Designing an antibody against a CARD domain

How can an antibody cover a mostly helical surface where acidic and oily side chains lie close together? Burying oily groups is favorable, but stripping water from a charge is costly unless something replaces it. That is the problem posed by this target, a CARD domain-containing protein from Clupeocephala. All structures and binding effects here are model predictions, not experimental findings.

Target sequence: SSVVPGQRQSDKGHFVDRNRKELIDRVSNVVPILDHLLQEKVLKDEQYDDAMAERTAQTKMRFLFSGPLKSAGVRGKDVLLSALKEYEPYLIEDLEEKEG

Starting antibody Fv: VH: EVQLQESGPSLVKPSQTLSLTCSVTGDSKSSGYWSWIRKFPGNKLEYMGYILSSGRTHYHPSLKSRISITRDTSKNQHYLQLSSVTTEDTATYYCANLTLSYWGEGTLVTVSA VL: DIVLTQSPATLSVTPGDSVSLSCRASQSIGRILHWYQQKSHESPRLLIKYATTRESGIPSRFSGSGSGTDFTLSINSVETEDFGMYFCQQKGDYPFTFGGGTKLEIK

Computed backbone of the complex, before any changes:
Amino acid sequence: SSVVPGQRQSDKGHFVDRNRKELIDRVSNVVPILDHLLQEKVLKDEQYDDAMAERTAQTKMRFLFSGPLKSAGVRGKDVLLSALKEYEPYLIEDLEEKEG
Amino acid sequence: EVQLQESGPSLVKPSQTLSLTCSVTGDSKSSGYWSWIRKFPGNKLEYMGYILSSGRTHYHPSLKSRISITRDTSKNQHYLQLSSVTTEDTATYYCANLTLSYWGEGTLVTVSA
Amino acid sequence: DIVLTQSPATLSVTPGDSVSLSCRASQSIGRILHWYQQKSHESPRLLIKYATTRESGIPSRFSGSGSGTDFTLSINSVETEDFGMYFCQQKGDYPFTFGGGTKLEIK
């Protein structure tokens, strides 16, 4: 989580990447997030199925970060953040405050 | 607004294959993602399975050997086939979108000799 | 398989009463619990998704709460059109399952 000198924290990488560990550990409402990502075509059908096959919220989130999000680009990560704000608003508020 | 309509025979004999069609009309952001649910006498609901836009399917484990869900995107239809039926398959069958926010009207299928 | 246990099986009330319907999961499902209403000779209607989020068009007298294993659907001031069956459904683990239902009937 180091910051390149002369850059704002948001410029070093996407919020979701900066908070990967906390998101994997703390997101519990993963299925609505996956449904949202499928609807917005951030996830392909196979990726959705693979994520849904994971048994825990943590393994579902880890799957998302380990595969689909690596290739999703900024747009896909923005969609994820939007879904996180909708379904995990307190977690996102807490994480935003800690970065502040 | 999405509308779903089931169609197919209302009476099927034991050991035959139950075949139903779901026709989808209206504007839908959930197009390509469809589910089948059935309701037994006594108000027990069973989520039978779903089909995704790629054609990939997932089925209830107890039905996996007998069920097939398919689609024809050019007709905006998807289909349920349930083989080797018994009287225990008597139920009202519903099609729905993946998140079950839109349901068809349901069609009663009776399995009887 | 995750078993959803709804209680009570039947709830008899007078219009205007406020009621709570229970759904308990055999293991934690987070908030991946949905509530449906089904009136006689109608299809199920989604009321509450993800435990607490009211579906568009659903009256504000319906609300949901809970997470983990214990979930509640509340109806504040029951109206005559509310009588019928109520089902909970989980999508937290495969296979997706429904509860056995609660019948809300007029006293």

Antibody residues are marked VH or VL and numbered sequentially along each chain; unmarked residues are the target's. Each variant is made from, and compared with, the current lead. At first that is the starting antibody, which has no reliable pose and so no assignable contacts.

Would phenylalanine in place of VH Leu98, with asparagine in place of VL Gly30, hurt the antibody's grip on the target?

Prediction: Yes, it would weaken binding. The variant has no reliable pose either, so contacts cannot say why.

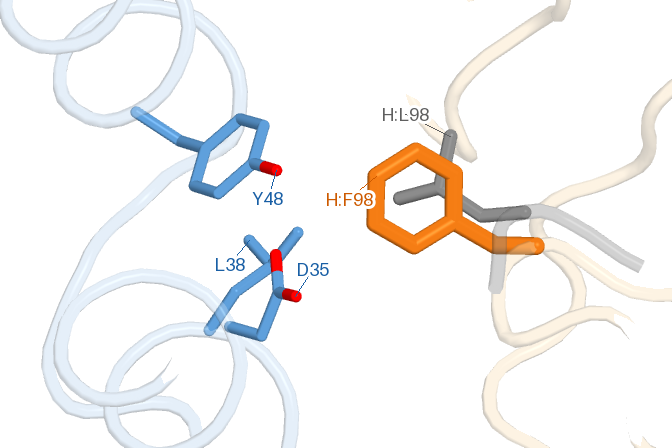
Phenylalanine in place of VH Leu98 near Asp35, Leu38 and Tyr48, with the old side chain gray, the new one orange and target residues blue. Dashes in these pictures mark polar contacts in a single prediction; the text counts only contacts that most of the models share.

What happens to affinity with lysine in place of VH Ser54, VH Thr99 and VL Ile32, plus leucine in place of VL Tyr50?

Prediction: It falls. Three added positive charges might seem to suit an acidic surface, but no clear binding mode emerges.

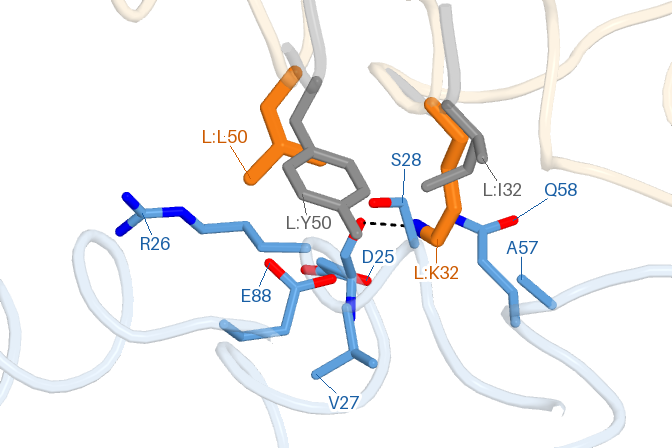
Lysine in place of VL Ile32 and leucine in place of VL Tyr50, with the old binder overlaid on the new pose near Asp25, Arg26 and Glu88.

Is binding preserved, improved or reduced with leucine in place of both VL Ile32 and VL Tyr50?

Prediction: Reduced. The antibody's placement remains uncertain, leaving the loss unexplained.

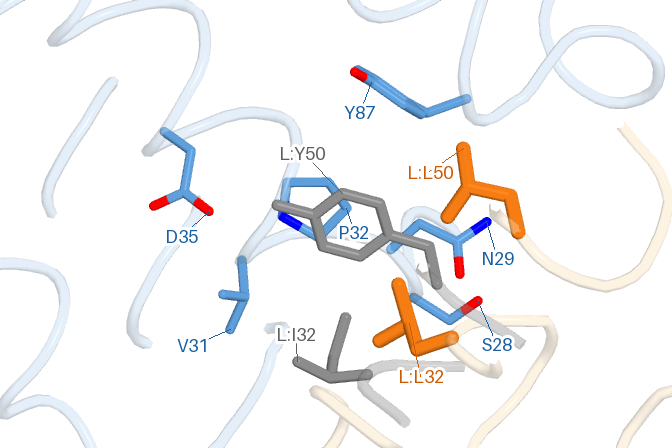
Leucine in place of VL Ile32 and VL Tyr50, near Val31, Pro32 and Tyr87.

If I put tyrosine in place of VH Leu98 and threonine in place of VL Tyr50, does binding go down?

Prediction: Yes, it drops, again with no dependable contacts to interpret. The starting antibody remains the current lead.

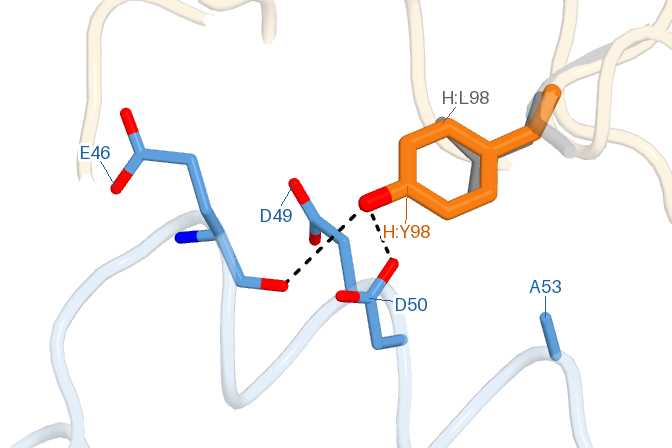
Tyrosine in place of VH Leu98, with the old binder overlaid on the new pose near Glu46, Asp49 and Asp50.

Does valine in place of VL Tyr50, with arginine in place of VL Lys91, leave affinity unchanged?

Prediction: No, affinity increases, and a well-defined pose appears. VL Val50 rests against Pro32 and Tyr87. VL Arg91 lies against Val31, forms a salt bridge with Asp35 and hydrogen-bonds to Tyr48. A compact hydrophobe plausibly fits the two rings, while arginine's broad charged tip can serve two polar partners. The credit cannot be divided, and both mutations carry forward in the new current lead.

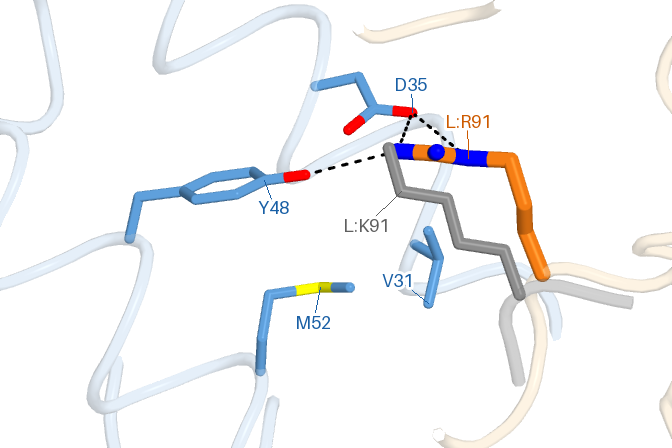
Arginine in place of VL Lys91, near Val31, Asp35 and Tyr48.

VH Tyr33 packs against Leu38, and VH Tyr50 hydrogen-bonds to Asp49. Would leucine in place of both hurt the grip?

Prediction: Yes, it would weaken binding greatly, and the pose becomes unreliable. Leucine offers neither a flat ring nor a hydroxyl, though which loss matters is unresolved.

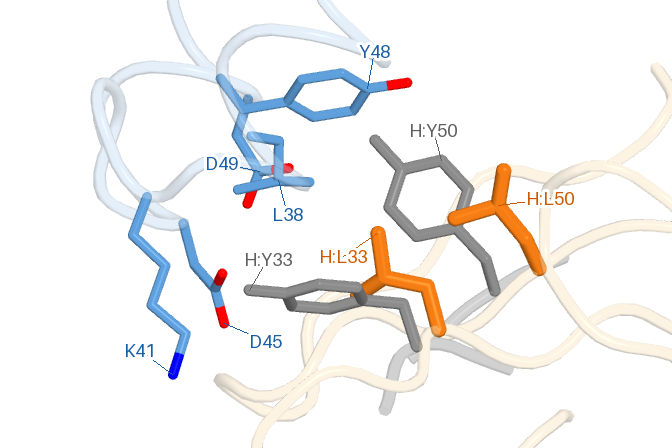
Leucine in place of VH Tyr33 and VH Tyr50, near Leu38, Tyr48 and Asp49.

VL Arg31 hydrogen-bonds to Asn29 through its backbone and also to the backbone of Tyr87, while VL Arg91 engages Val31, Asp35 and Tyr48. What do histidine in place of VL Arg31 and lysine in place of VL Arg91 do to affinity?

Prediction: They lower it sharply, leaving no trustworthy pose. Histidine may be too short to reach Tyr87, and lysine keeps the charge but has fewer hydrogen-bond donors.

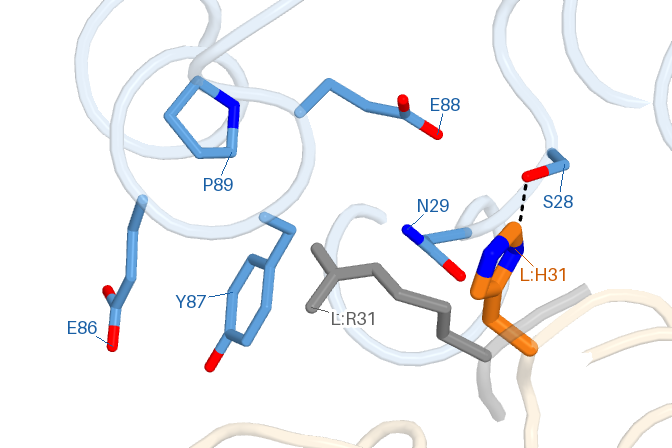
Histidine in place of VL Arg31, near Asn29, Tyr87 and Glu88.

VH Tyr50 bonds to Asp49, and VH Ser53 holds Asp45 through both backbone and side chain. Is binding preserved, improved or reduced with aspartate in place of VH Tyr50 and lysine in place of VH Ser53?

Prediction: Greatly reduced, with the pose in doubt. Aspartate could repel Asp49, and lysine, despite its suitable charge, cannot copy serine's short-range hydrogen bond.

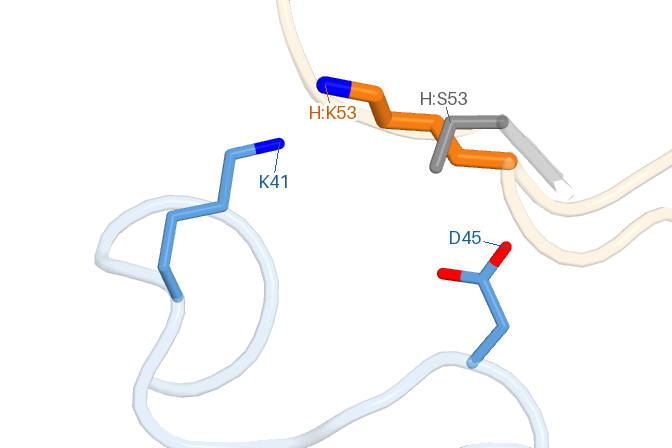
Lysine in place of VH Ser53 near Lys41 and Asp45, with the variant overlaid on the earlier pose.

VH Ser53 and VH Ser54 both hydrogen-bond to Asp45, VL Ile32 packs against Asn29, Val31 and Pro32, and VL Gly92 grazes Val31 and Lys60. If I put tyrosine, asparagine, threonine and alanine in their respective places, does binding go down?

Prediction: Yes, steeply, and no firm pose remains. Disturbing the serine pair and shrinking a hydrophobic contact are both plausible causes.

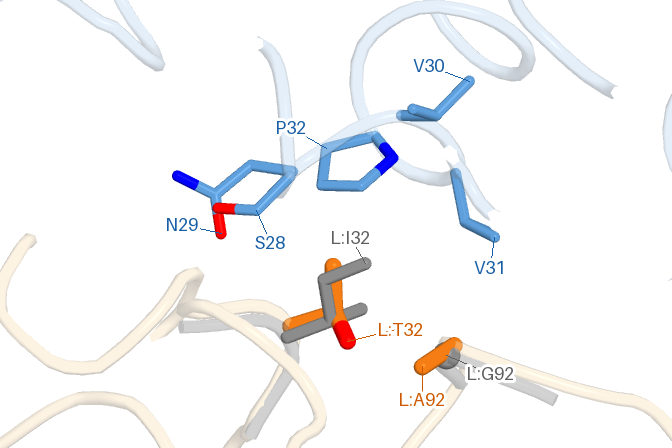
Threonine in place of VL Ile32 and alanine in place of VL Gly92 near Asn29, Val31 and Pro32, with the variant overlaid on the earlier pose.

VH Tyr33 touches Leu38, VH Leu52 touches Asp45 and Tyr48, VL Arg31 bonds to Asn29 and Tyr87, and VL Phe96 touches Met52. Is affinity intact with glutamate, glycine, tyrosine and tryptophan in their respective places?

Prediction: No, it drops heavily, and the placement is uncertain. With four contacts altered at once, no single mutation can be blamed.

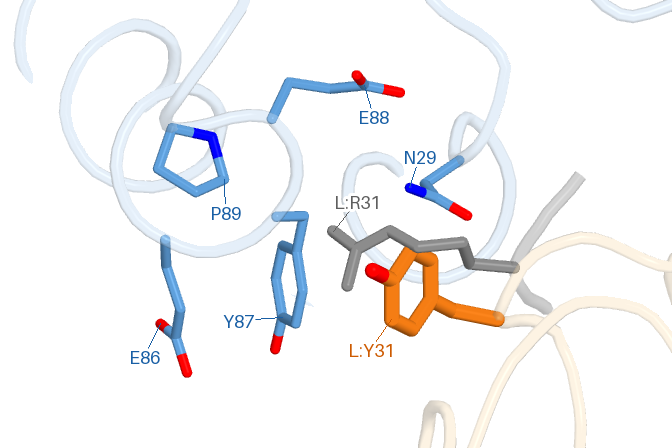
Tyrosine in place of VL Arg31, near Asn29, Tyr87 and Pro89.

Would glutamate in place of VH Tyr33, which meets Leu38, and alanine in place of VL Gly92, which brushes Val31 and Lys60, hurt the grip?

Prediction: Yes, severely, with no convincing pose. A carboxylate is a poor partner for leucine, making glutamate the likelier cause, although it is not tested alone.

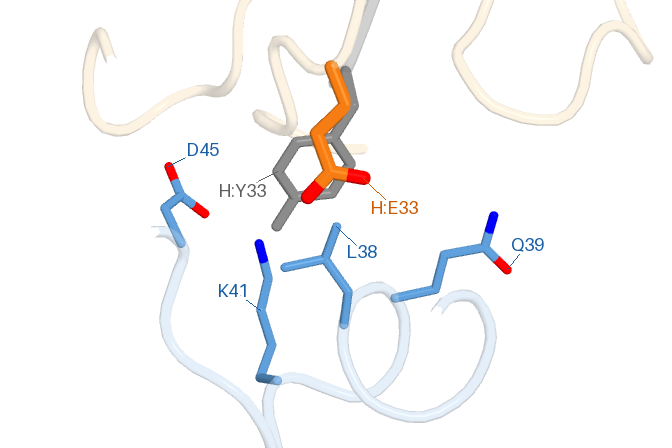
Glutamate in place of VH Tyr33 near Leu38, Gln39 and Asp45, with the variant overlaid on the earlier pose.

VH Tyr33 packs against Leu38 and VH Leu98 against Tyr48, while VL Gly30 skims Ser28 and Asn29, and VL Gly92 skims Val31 and Lys60. What do methionine, phenylalanine, asparagine and aspartate in their respective places do to affinity?

Prediction: They raise it greatly, and all four carry forward in the new current lead. VH Met33 reaches Leu38 and Gln39, and VH Phe98 spans Asp35, Leu38 and Tyr48. VL Asn30 rests on Ser28 and hydrogen-bonds to its backbone, while VL Asp92 only brushes Val31. VH Leu52 trades Tyr48 for Leu38, VH Tyr50 loses its bond to Asp49, and VH Arg56 loses packing there.

Fuller burial of Leu38 may explain the gain, though no mutation is isolated. The same phenylalanine and asparagine fared worse in the starting antibody, so their value seems to depend on the surrounding residues.

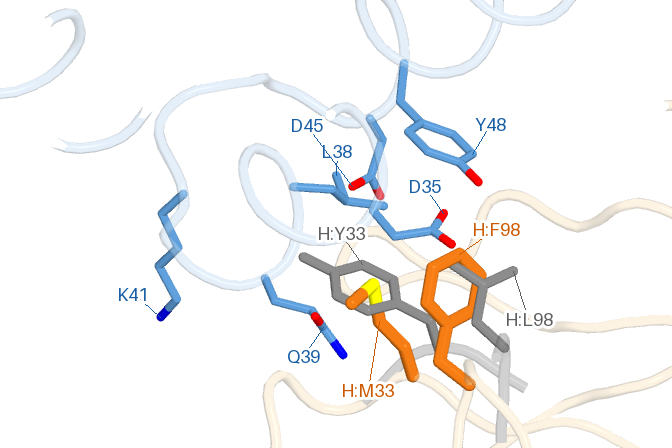
Phenylalanine in place of VH Leu98 and methionine in place of VH Tyr33, near Asp35, Leu38, Gln39 and Tyr48.

VH Ser54 hydrogen-bonds to Asp45, and VH Thr99 sits against Asp35. Is binding preserved, improved or reduced with asparagine in place of VH Ser54 and lysine in place of VH Thr99?

Prediction: Much reduced, and the pose loses definition. Asparagine may upset the close fit around Asp45, and lysine may crowd an aspartate already paired with VL Arg91.

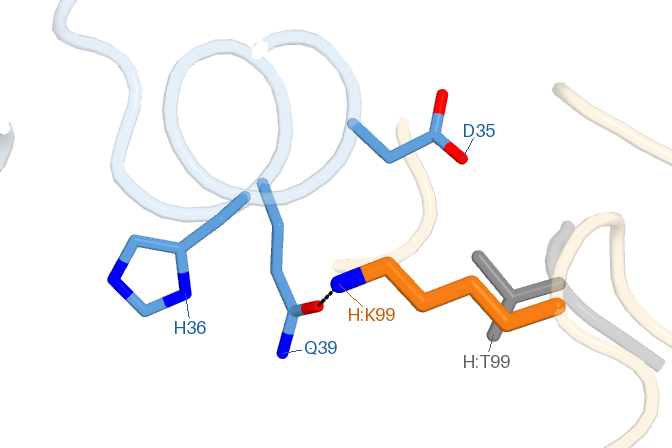
Lysine in place of VH Thr99, near Asp35, His36 and Gln39.

VH Arg56 lies along Asp45 and Glu46 and forms a salt bridge with Asp49, while VL Arg31 bonds to Asn29 and Tyr87. If I put glycine in place of VH Arg56 and proline in place of VL Arg31, does binding go down?

Prediction: Yes, a long way, with no secure pose. Glycine cannot make the salt bridge, and proline lacks both a backbone NH and arginine's reach, so either could be responsible.

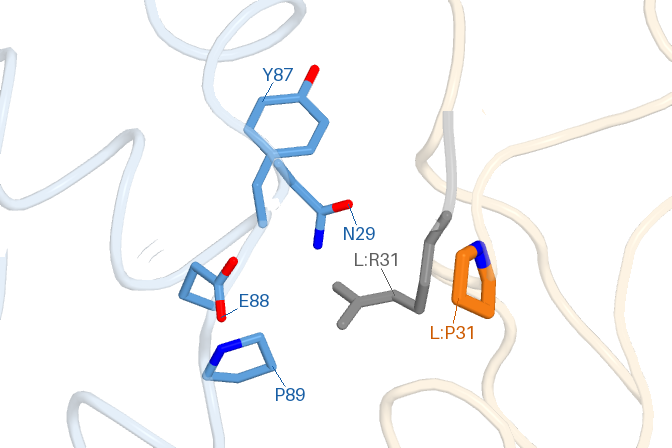
Proline in place of VL Arg31, near Asn29, Tyr87 and Pro89.

VH Ser31 grazes Gln39, VH Ser53 bonds to Asp45, VH Arg56 pairs with Asp49, and VL Ile32 covers Asn29, Val31 and Pro32. Is affinity intact with threonine in place of both serines, lysine in place of VH Arg56 and leucine in place of VL Ile32?

Prediction: No, it drops sharply, and the pose is no longer reliable. Each mutation keeps its chemical class, which suggests that exact shape matters at one or more of these positions.

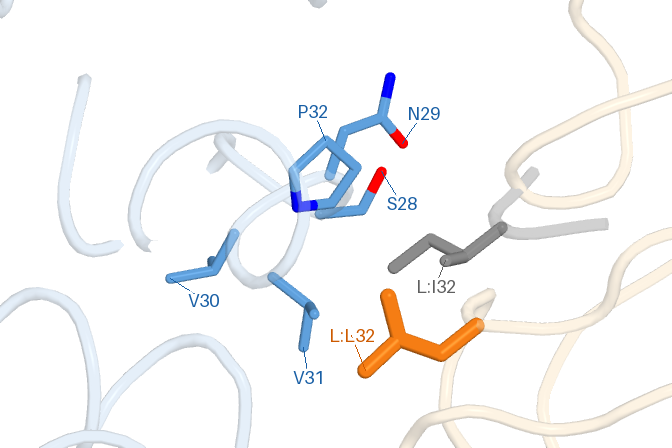
Leucine in place of VL Ile32, near Asn29, Val31 and Pro32.

The best design overall carries VH Met33, VH Phe98, VL Asn30, VL Val50, VL Arg91 and VL Asp92. It has a confidently modelled interface and is predicted to bind far better than the starting antibody.

Final sequence: VH: EVQLQESGPSLVKPSQTLSLTCSVTGDSKSSGMWSWIRKFPGNKLEYMGYILSSGRTHYHPSLKSRISITRDTSKNQHYLQLSSVTTEDTATYYCANFTLSYWGEGTLVTVSA VL: DIVLTQSPATLSVTPGDSVSLSCRASQSINRILHWYQQKSHESPRLLIKVATTRESGIPSRFSGSGSGTDFTLSINSVETEDFGMYFCQQRDDYPFTFGGGTKLEIK

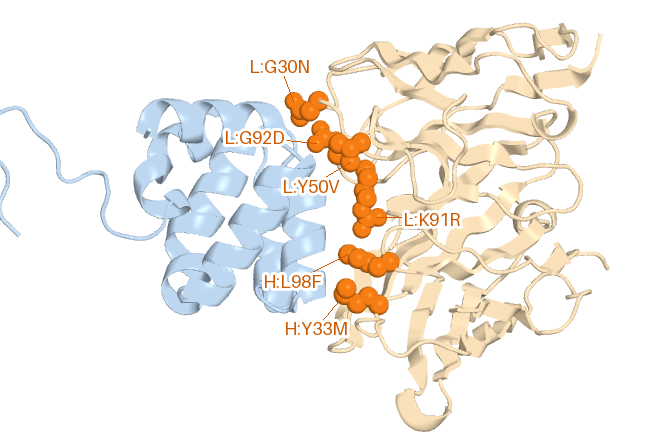
The final complex, with the target pale blue, the binder pale orange and side chains that differ from the start as orange spheres.

What does this target want from a binder? The predictions favor hydrophobic cover for its oily patches: VH Met33, VH Leu52 and VH Phe98 around Leu38, VL Ile32 and VL Val50 at Pro32, and the rings of VL Tyr94 and VL Phe96 on Met52. They favor specific partners for its acids: VL Arg91 for Asp35, VH Arg56 for Asp49, VL Lys49 for Glu86, and the small hydroxyls of VH Ser53 and VH Ser54 for Asp45. VL Asn30 and VL Arg31 add hydrogen bonds to the target's backbone at Ser28 and Tyr87.

They weigh against placing a charge beside Leu38, enlarging the serines at Asp45, replacing the contacting arginines even with lysine, and adding lysines simply because the surface is acidic. Every variant combines mutations, so these preferences are inferred from groups of changes.